Biochemist: The target is a thioesterase from Actinomycetes: MTTPLLDTFGAVKRLDIHFDDLDPVGVVHNARYAILLERAISLFWHEHGMSFVDSRPSDPDMVAVVREFAITFLAPIRSTGPIDVHFWLDKLGTSSAVYGFRFLSVDHDTAYAEGRRVMVKIDPQTGQPSPWSEQANAIGSTLLR

The starting design is a 69-residue minibinder: SEEKEYQKELILNMLESLEEDYEMMMYLAEEDYQDGLITEEILEQEKKEITEKFEKRKQRKLDQLEALQ

The predicted pose of the binder on its target:
Amino acid sequence: MTTPLLDTFGAVKRLDIHFDDLDPVGVVHNARYAILLERAISLFWHEHGMSFVDSRPSDPDMVAVVREFAITFLAPIRSTGPIDVHFWLDKLGTSSAVYGFRFLSVDHDTAYAEGRRVMVKIDPQTGQPSPWSEQANAIGSTLLR
Amino acid sequence: SEEKEYQKELILNMLESLEEDYEMMMYLAEEDYQDGLITEEILEQEKKEITEKFEKRKQRKLDQLEALQ
């Protein structure tokens, strides 16, 4: 059984669902999806040398805000264990990035949720939108669908 | 069937989300222009690309919906 077309663009990161991600009904809490997506995207950027946890206080590309997060729930995640987060860029603008994403079973036969997240890069001194760095554009371009 | 109707509802919601994505991407491109980050020529090229991607994605969803009819 294969779902090869789901990982021909963007990136896939494997995360574990833990017991405390489940709500009292026994499914992953809706709020956990935003956190899981953030972790998956952060792992990708970290692997390419761009991370808030790198202790570089003035990295201009790590100052970005979420402008919009939209998610559609397709099927519940009812168990602990591994899932895949598949994400890509639908648009890499001068000061913005529009992510698309899906949460998948590890065999990619079940889509749990999908949606988008819009980021805007901010100049930390002015609070205004500002361009992504050349490095961010080069790396981000590999995520373009 | 119930499964077919559920899948139709999901596709219809995705079509609505595509419209919202289109509007957001157009807004973001215009904002870059108003902020002086891109030229008018680049803005028009970005608008064209956004529209072309939107129409293609929309048509694929419409085809999926028709296949469920």
């Amino acid at each position: 059984m294969t779902t090869p077309l789901l990982d021909t663009f963007g990136a896939v990161k494997r995360l574990d669902i833990h017991f405390d991600d489940l709500d009292p009904v026994g499914v992953v809490h809706n709020a956990r999806y935003a956190i899981l997506l953030e972790r998956a995207i952060s792992l990708f950027w970290h692997e390419h040398g761009m991370s808030f946890v790198d202790s570089r206080p003035s990295d201009p590309d790590m100052v970005a805000v979420v402008r919009e997060f939209a998610i559609t729930f397709l099927a519940p995640i009812r168990s602990t264990g591994p899932i895949d987060v598949h994400f890509w860029l639908d648009k890499l603008g001068t000061s913005s990035a529009v992510y698309g994403f899906r949460f998948l079973s590890v065999d990619h036969d079940t889509a749990y949720a999908e949606g988008r997240r819009v980021m805007v890069k901010i100049d930390p001194q002015t609070g205004q939108p500002s361009p992504w760095s050349e490095q961010a554009n080069a790396i981000g371009s590999t995520l373009l669908r | 069937s119930e499964e077919k109707e559920y899948q139709k509802e999901l596709i219809l919601n995705m079509l609505e989300s595509l419209e919202e994505d289109y509007e957001m991407m157009m807004y973001l491109a215009e904002e870059d222009y108003q902020d002086g980050l891109i030229t008018e020529e680049i803005l028009e090229q970005e608008k064209k690309e956004i529209t072309e991607k939107f129409e293609k994605r929309k048509q694929r969803k419409l085809d999926q919906l028709e296949a469920l009819q």

Where do they meet?

Structural biologist: On target strands carrying Arg67, Glu68, Asp90, Lys91, Ser96, Val98, Arg116, Val118 and Val120, with Thr94, Ser95, Pro129, Ser130, Pro131 and Arg145 in loops. The binder presents two helices and their connecting loop. All structures and outcomes here are computed, and none has been checked by experiment.

Biochemist: What does M25E do in the binder's first helix?

Structural biologist: It is expected to reduce affinity. Met25 rests against target Asp90, Lys91 and Val98, whereas the glutamate variant has no reliable placement. A negative charge probably sits badly between a valine and an aspartate, even with lysine nearby. The starting design remains the baseline.

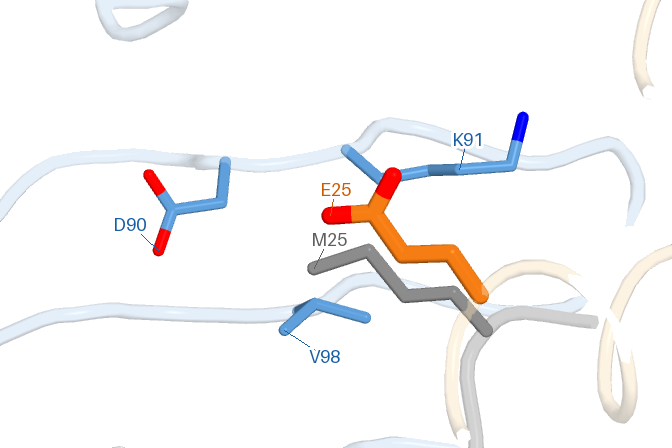
M25E beside target Asp90, Lys91 and Val98, with the old side chain gray, the new one orange and target residues blue. Only one of the repeated predictions is pictured each time, with dashes for its possible hydrogen bonds; the discussion ignores those that don't recur across predictions.

Biochemist: And M14S, earlier in that helix?

Structural biologist: This variant is a better predicted binder and becomes the baseline. Neither methionine nor serine keeps steady contact with the target, but binder Glu20 gains a salt bridge to target Arg116. The benefit may be indirect, and the contacts don't show how it arises.

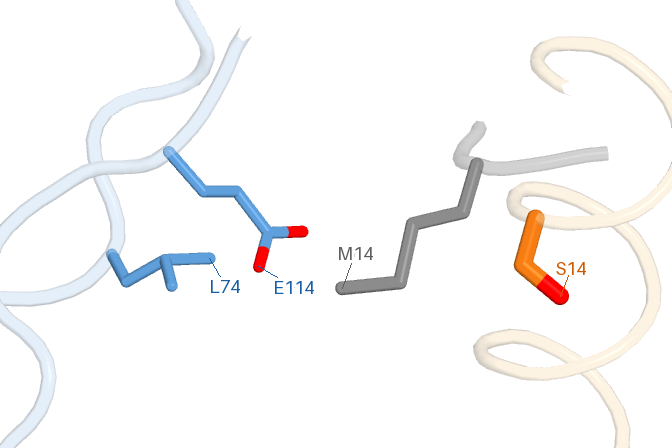
M14S with target Leu74 and Glu114.

Biochemist: What about L28D, I38N and E46F together?

Structural biologist: They are predicted to be very damaging. In the baseline, Leu28 lies against target Ser96, loop residue Ile38 against target Thr94, and Glu46 in the second helix pairs with target Lys91. The variant, which cannot be docked convincingly, makes two hydrophobic side chains polar and removes a charge partner. Any of these could be responsible.

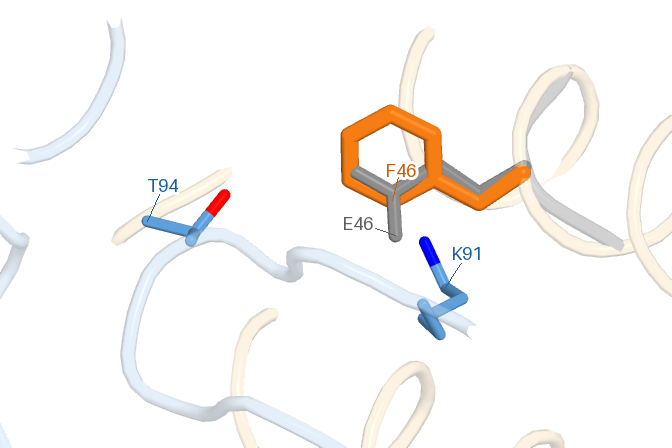
E46F overlaid on the baseline pose, with target Lys91 and Thr94.

Biochemist: How does E20G fare?

Structural biologist: It is expected to reduce affinity sharply, and the binder's position becomes uncertain. Glycine cannot make Glu20's salt bridge to target Arg116, and it also tends to destabilize helices. Both effects may contribute, so Glu20 stays.

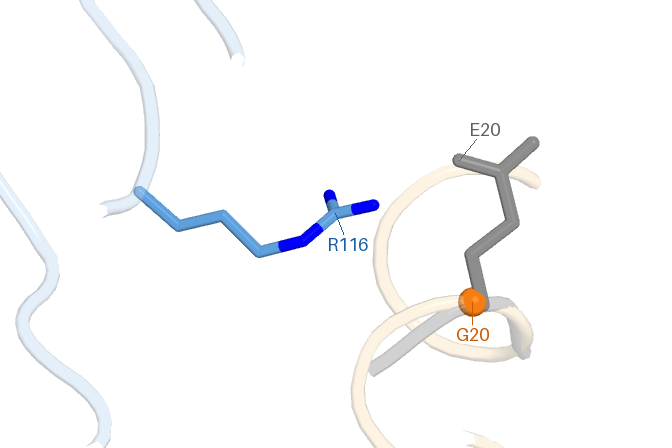
E20G overlaid on the baseline pose, with target Arg116.

Biochemist: And R57M, in the second helix?

Structural biologist: That gives a poorer predicted binder. Arg57 forms a salt bridge with target Asp90 while sitting near the like charge of target Arg145. Methionine loses the bridge and only grazes Arg145. I infer that the attraction is worth more than relief from the repulsion.

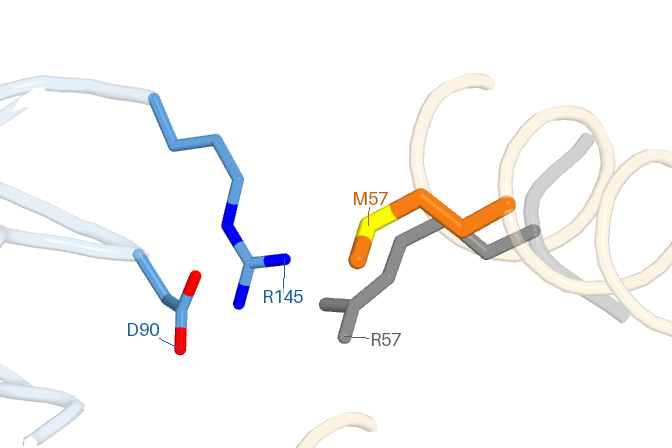
R57M with target Asp90 and Arg145.

Biochemist: What happens with L28N plus R57W?

Structural biologist: The pair is predicted to be severely damaging, and no dependable complex emerges. Asparagine puts a polar amide where Leu28 meets target Ser96, and tryptophan cannot replace Arg57's charge pairing with target Asp90. Their separate costs are unknown.

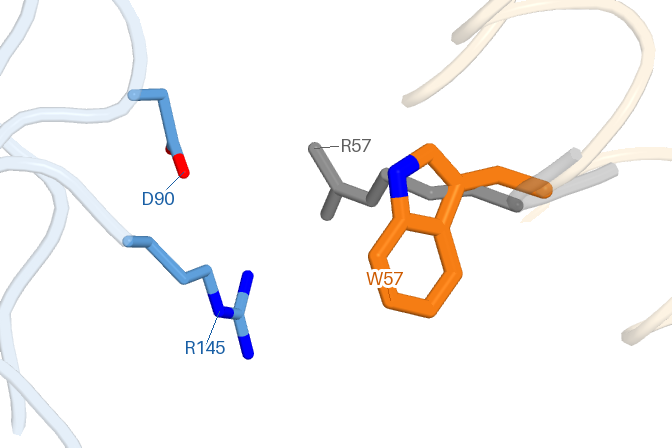
R57W overlaid on the baseline pose, with target Asp90 and Arg145.

Biochemist: What of M24Q, M25V and I50S?

Structural biologist: This is a much poorer predicted binder. In the baseline, Met24 leans on target Glu68, Met25 on target Asp90, Lys91 and Val98, and Ile50 on that same lysine. The variant has no trustworthy pose. Shortening both side chains around Lys91 could strip away its hydrophobic cover, though the glutamine may matter too.

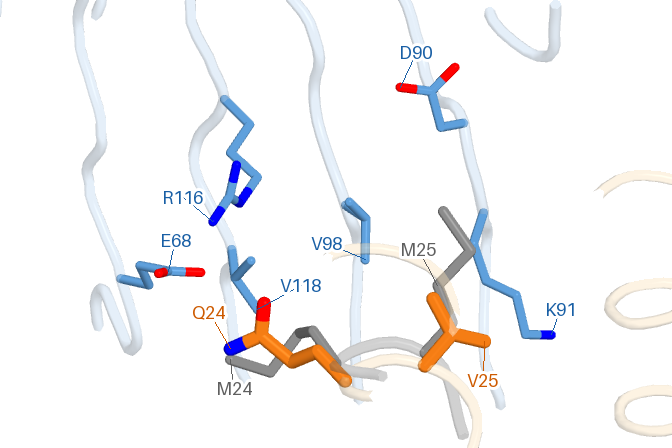
M25V and M24Q overlaid on the baseline pose, with target Glu68, Asp90, Lys91, Val98, Arg116 and Val118.

Biochemist: Suppose we combine E20A, D32A and K53M.

Structural biologist: Affinity is expected to fall steeply. The new side chains cannot supply Glu20's salt bridge to target Arg116, Asp32's hydrogen bond to target Ser95, or Lys53's hydrogen bond to the backbone of target Asp90. Docking becomes unreliable. Alanine suits helices, so lost polar contacts seem the likelier cause, but I can't single one out.

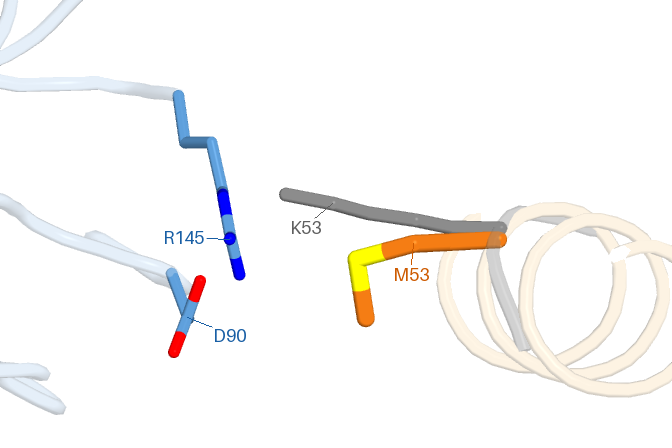
K53M overlaid on the baseline pose, with target Asp90 and Arg145.

Biochemist: And L37I, in the binder's loop?

Structural biologist: It is predicted to be highly damaging. Leu37 nestles against target Ser130 and Pro131, and with isoleucine the binder finds no convincing position. The two are equally large, but isoleucine branches closer to the backbone, which may spoil the fit or alter the loop's shape.

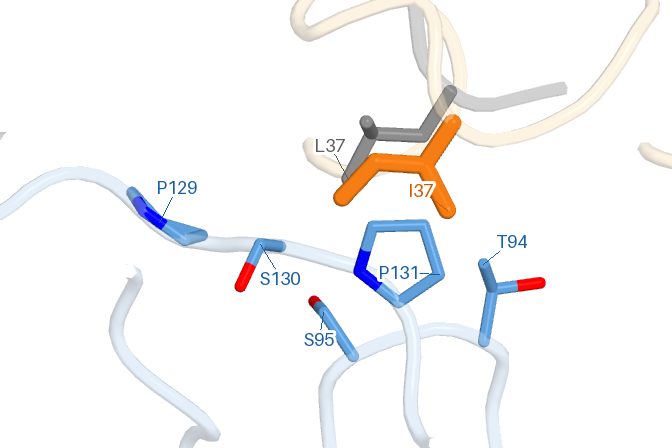
L37I overlaid on the baseline pose, with target Thr94, Ser95, Pro129, Ser130 and Pro131.

Biochemist: How do S17H and M24I do together?

Structural biologist: They are expected to enhance affinity, and both enter the baseline. Ser17 only brushes target Arg116, while histidine lightly reaches target Thr72 and Glu114 as well. Isoleucine trades Met24's firmer contact with target Glu68 for light touches on Glu68, Arg116 and Val118. Broader coverage might help, but such faint contacts don't establish a cause or credit either mutation.

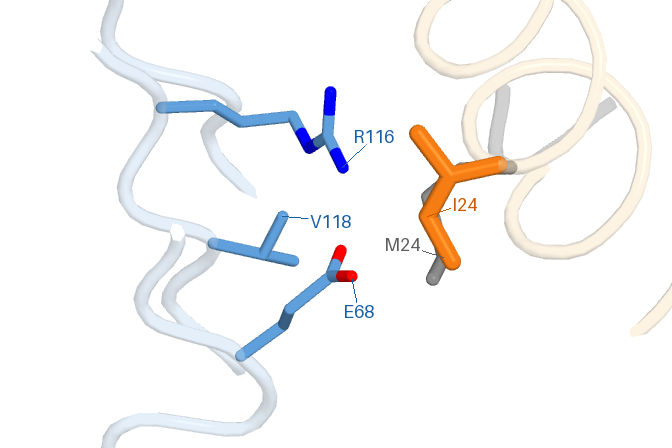
M24I with target Glu68, Arg116 and Val118.

Biochemist: What does R57E do?

Structural biologist: It makes a far poorer predicted binder. Glutamate gives up the salt bridge to target Asp90 and makes only glancing contact with target Arg145, so no replacement bridge forms. It may also repel Asp90. Together with the methionine result, this suggests that the aspartate governs which charge belongs here.

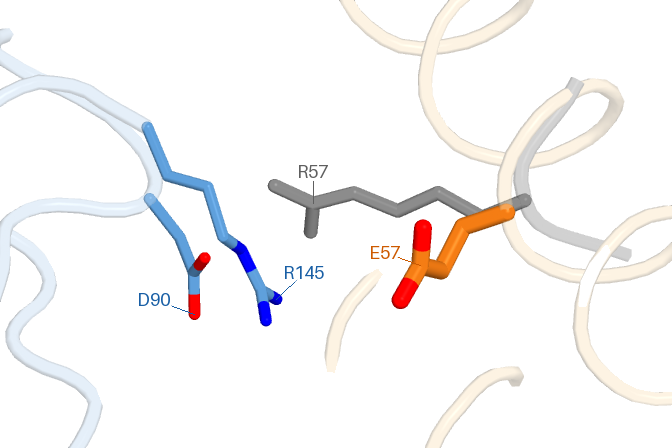
R57E with target Asp90 and Arg145.

Biochemist: And M25L combined with L37I?

Structural biologist: A large drop in affinity is predicted. Baseline Met25 contacts target Asp90, Lys91 and Val98, and Leu37 now lies against target Pro129 and Pro131. The variant's placement is unresolved. L37I alone is already very damaging in the predictions on the earlier baseline, so this says little about leucine at position 25.

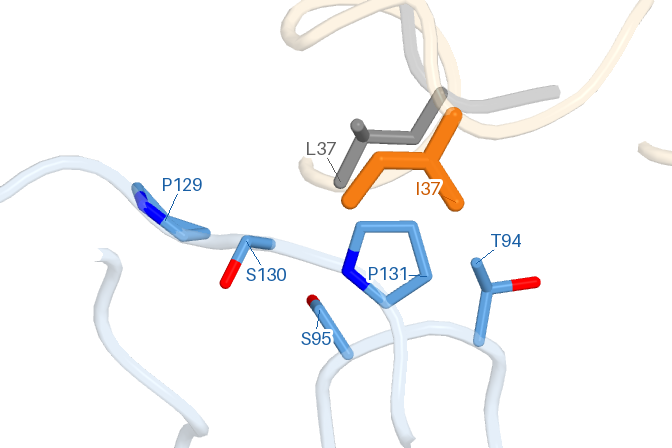
L37I overlaid on the baseline pose, with target Thr94, Ser95, Pro129, Ser130 and Pro131.

Biochemist: What about I24F, M25I and K53E?

Structural biologist: That combination is predicted to be strongly damaging and yields no credible pose. Phenylalanine adds bulk where Ile24 skims target Glu68, Arg116 and Val118. Isoleucine lacks the flexible reach of Met25 toward target Asp90, Lys91 and Val98. Glutamate cannot donate Lys53's hydrogen bond to the Asp90 backbone. Each is a plausible contributor.

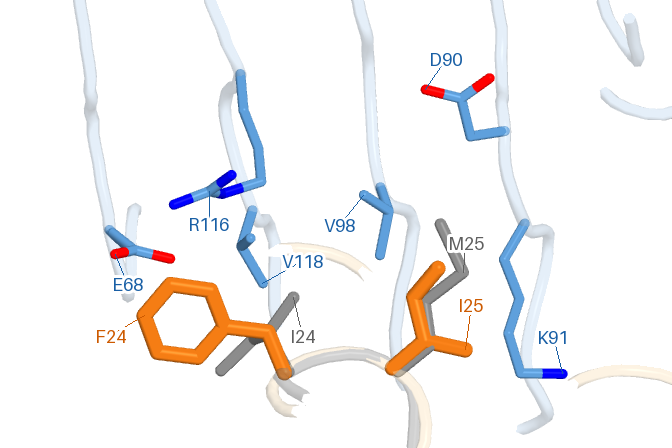
I24F and M25I overlaid on the baseline pose, with target Glu68, Asp90, Lys91, Val98, Arg116 and Val118.

Biochemist: How about Y27E, in the first helix?

Structural biologist: It is predicted to be advantageous and is carried forward. Tyr27, which hydrogen-bonds to target Arg67 in the starting design, hardly meets it in the current baseline. Glutamate makes a salt bridge there. With binder Glu31 one helical turn away, the arginine has two acidic partners, which probably explains the gain.

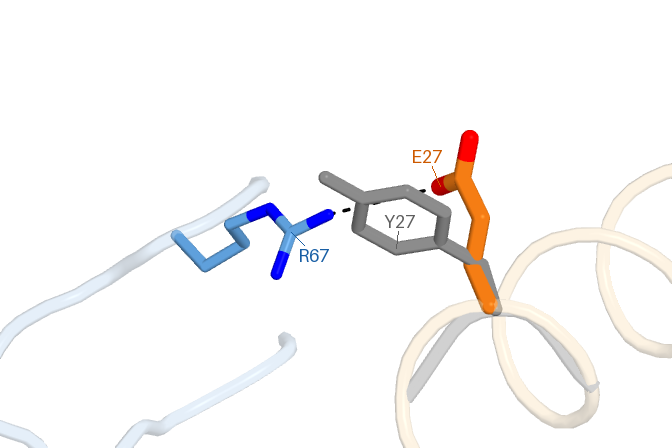
Y27E with target Arg67.

Biochemist: What comes of H17T, I24K and L37R?

Structural biologist: They are expected to reduce affinity greatly, leaving the binding arrangement in doubt. In this baseline, His17 hydrogen-bonds to target Thr72, and threonine may be too short to do so. Lysine brings positive charge where Ile24 lightly meets target Arg67, Glu68, Arg116 and Val118. Arginine replaces Leu37's hydrophobic contact with target Pro129 and Pro131. The three effects can't be separated.

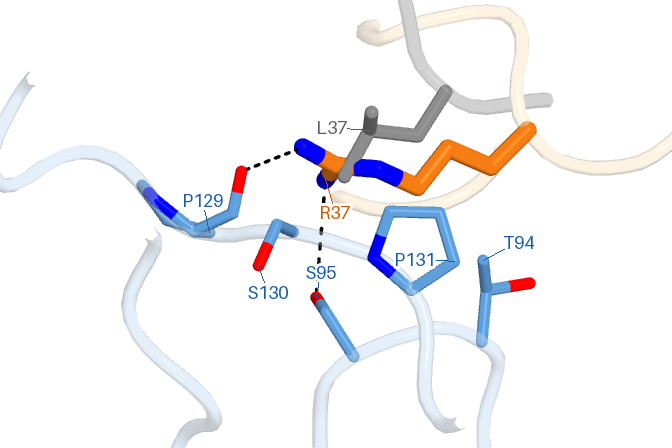
L37R with target Thr94, Ser95, Pro129, Ser130 and Pro131.

Biochemist: And E31R with I38T?

Structural biologist: The result is a much poorer predicted binder, without a well-defined pose. Glu31's salt bridge to target Arg67 would give way to like charges facing each other, while threonine offers less hydrophobic surface than Ile38 to target Thr94. Repulsion is a reasonable suspect, but neither mutation appears alone.

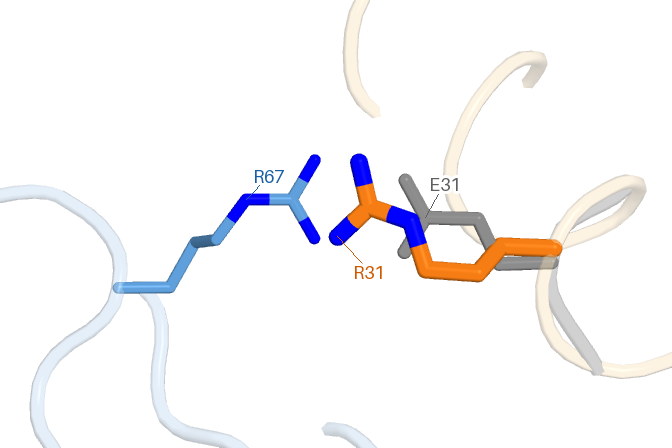
E31R overlaid on the baseline pose, with target Arg67.

Biochemist: What is the effect of D32N and I38S?

Structural biologist: They are predicted to be very damaging, and the binder cannot be placed with confidence. Asparagine may accept a hydrogen bond from target Ser95 less well than Asp32 does, and serine loses much of Ile38's bulk beside target Thr94. Every polar replacement of Ile38 so far fares badly, though always alongside other mutations.

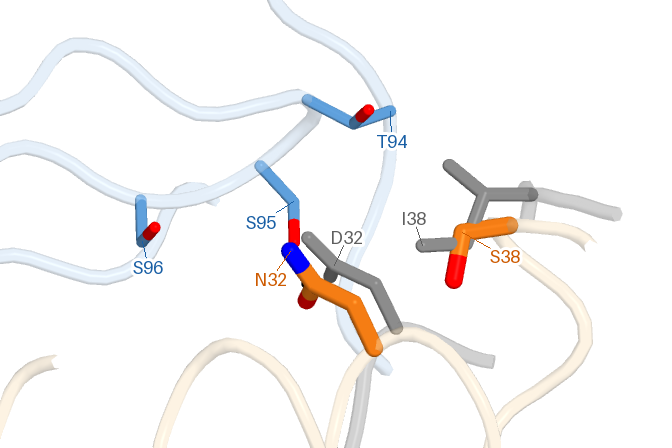
D32N and I38S with target Thr94, Ser95 and Ser96.

Biochemist: What about Y6H, D21S and D35N?

Structural biologist: This set is expected to enhance affinity and becomes the baseline. Position 6 has no steady target contact either way, and position 35 just brushes target Pro129 before and after. Asp21 lies against target Arg116 and forms a salt bridge with it, but is also close to the negative charge of target Asp90. Serine only grazes Arg116, and binder Ile24 now settles against target Val118. Relieving the repulsion may outweigh the lost bridge, especially as binder Glu20 still pairs with Arg116, but D21S is not isolated.

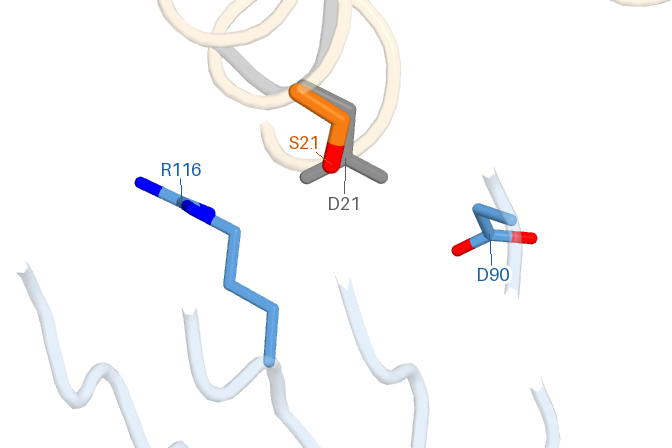
D21S with target Asp90 and Arg116.

Biochemist: Which design is best overall?

Structural biologist: The one carrying Y6H, M14S, S17H, D21S, M24I, Y27E and D35N. It is a far better predicted binder than the start, with a confidently modelled interface. Its sequence is: SEEKEHQKELILNSLEHLEESYEIMMELAEEDYQNGLITEEILEQEKKEITEKFEKRKQRKLDQLEALQ

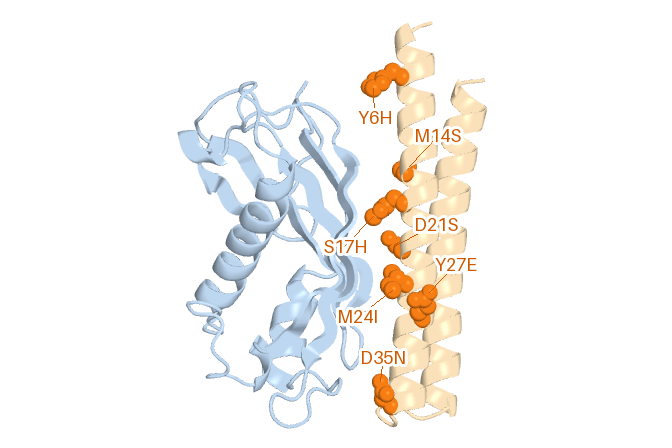
The final complex, with the target pale blue, the binder pale orange and side chains that differ from the start as orange spheres.

Biochemist: So what does this target want from a binder?

Structural biologist: The predictions favor matched charges around a set of well-fitted hydrophobic contacts. Binder Glu20 pairs with target Arg116, Glu27 and Glu31 with target Arg67, Glu46 with target Lys91, and Arg57 with target Asp90. Binder Asp32 adds a hydrogen bond to target Ser95.

For packing, they favor binder Met25 against target Asp90, Lys91 and Val98, Ile24 against target Val118, Leu28 against target Ser96, and Ile50 against target Lys91. In the binder's loop, Leu37 fits target Ser130 and Pro131, and Ile38 covers target Thr94. Single mutations support the choices at binder positions 20, 25, 27, 37 and 57, while the other interface choices rest on combined mutations and modelled contacts.

The predictions argue against acids near target Asp90, at binder positions 25 and 57 and possibly 21, and against glycine at 20. Less directly, they disfavor polar residues at 28 and 38 and positive charge facing target Arg67. At binder position 37, shape appears to count as well as hydrophobicity, so they favor keeping leucine even over isoleucine.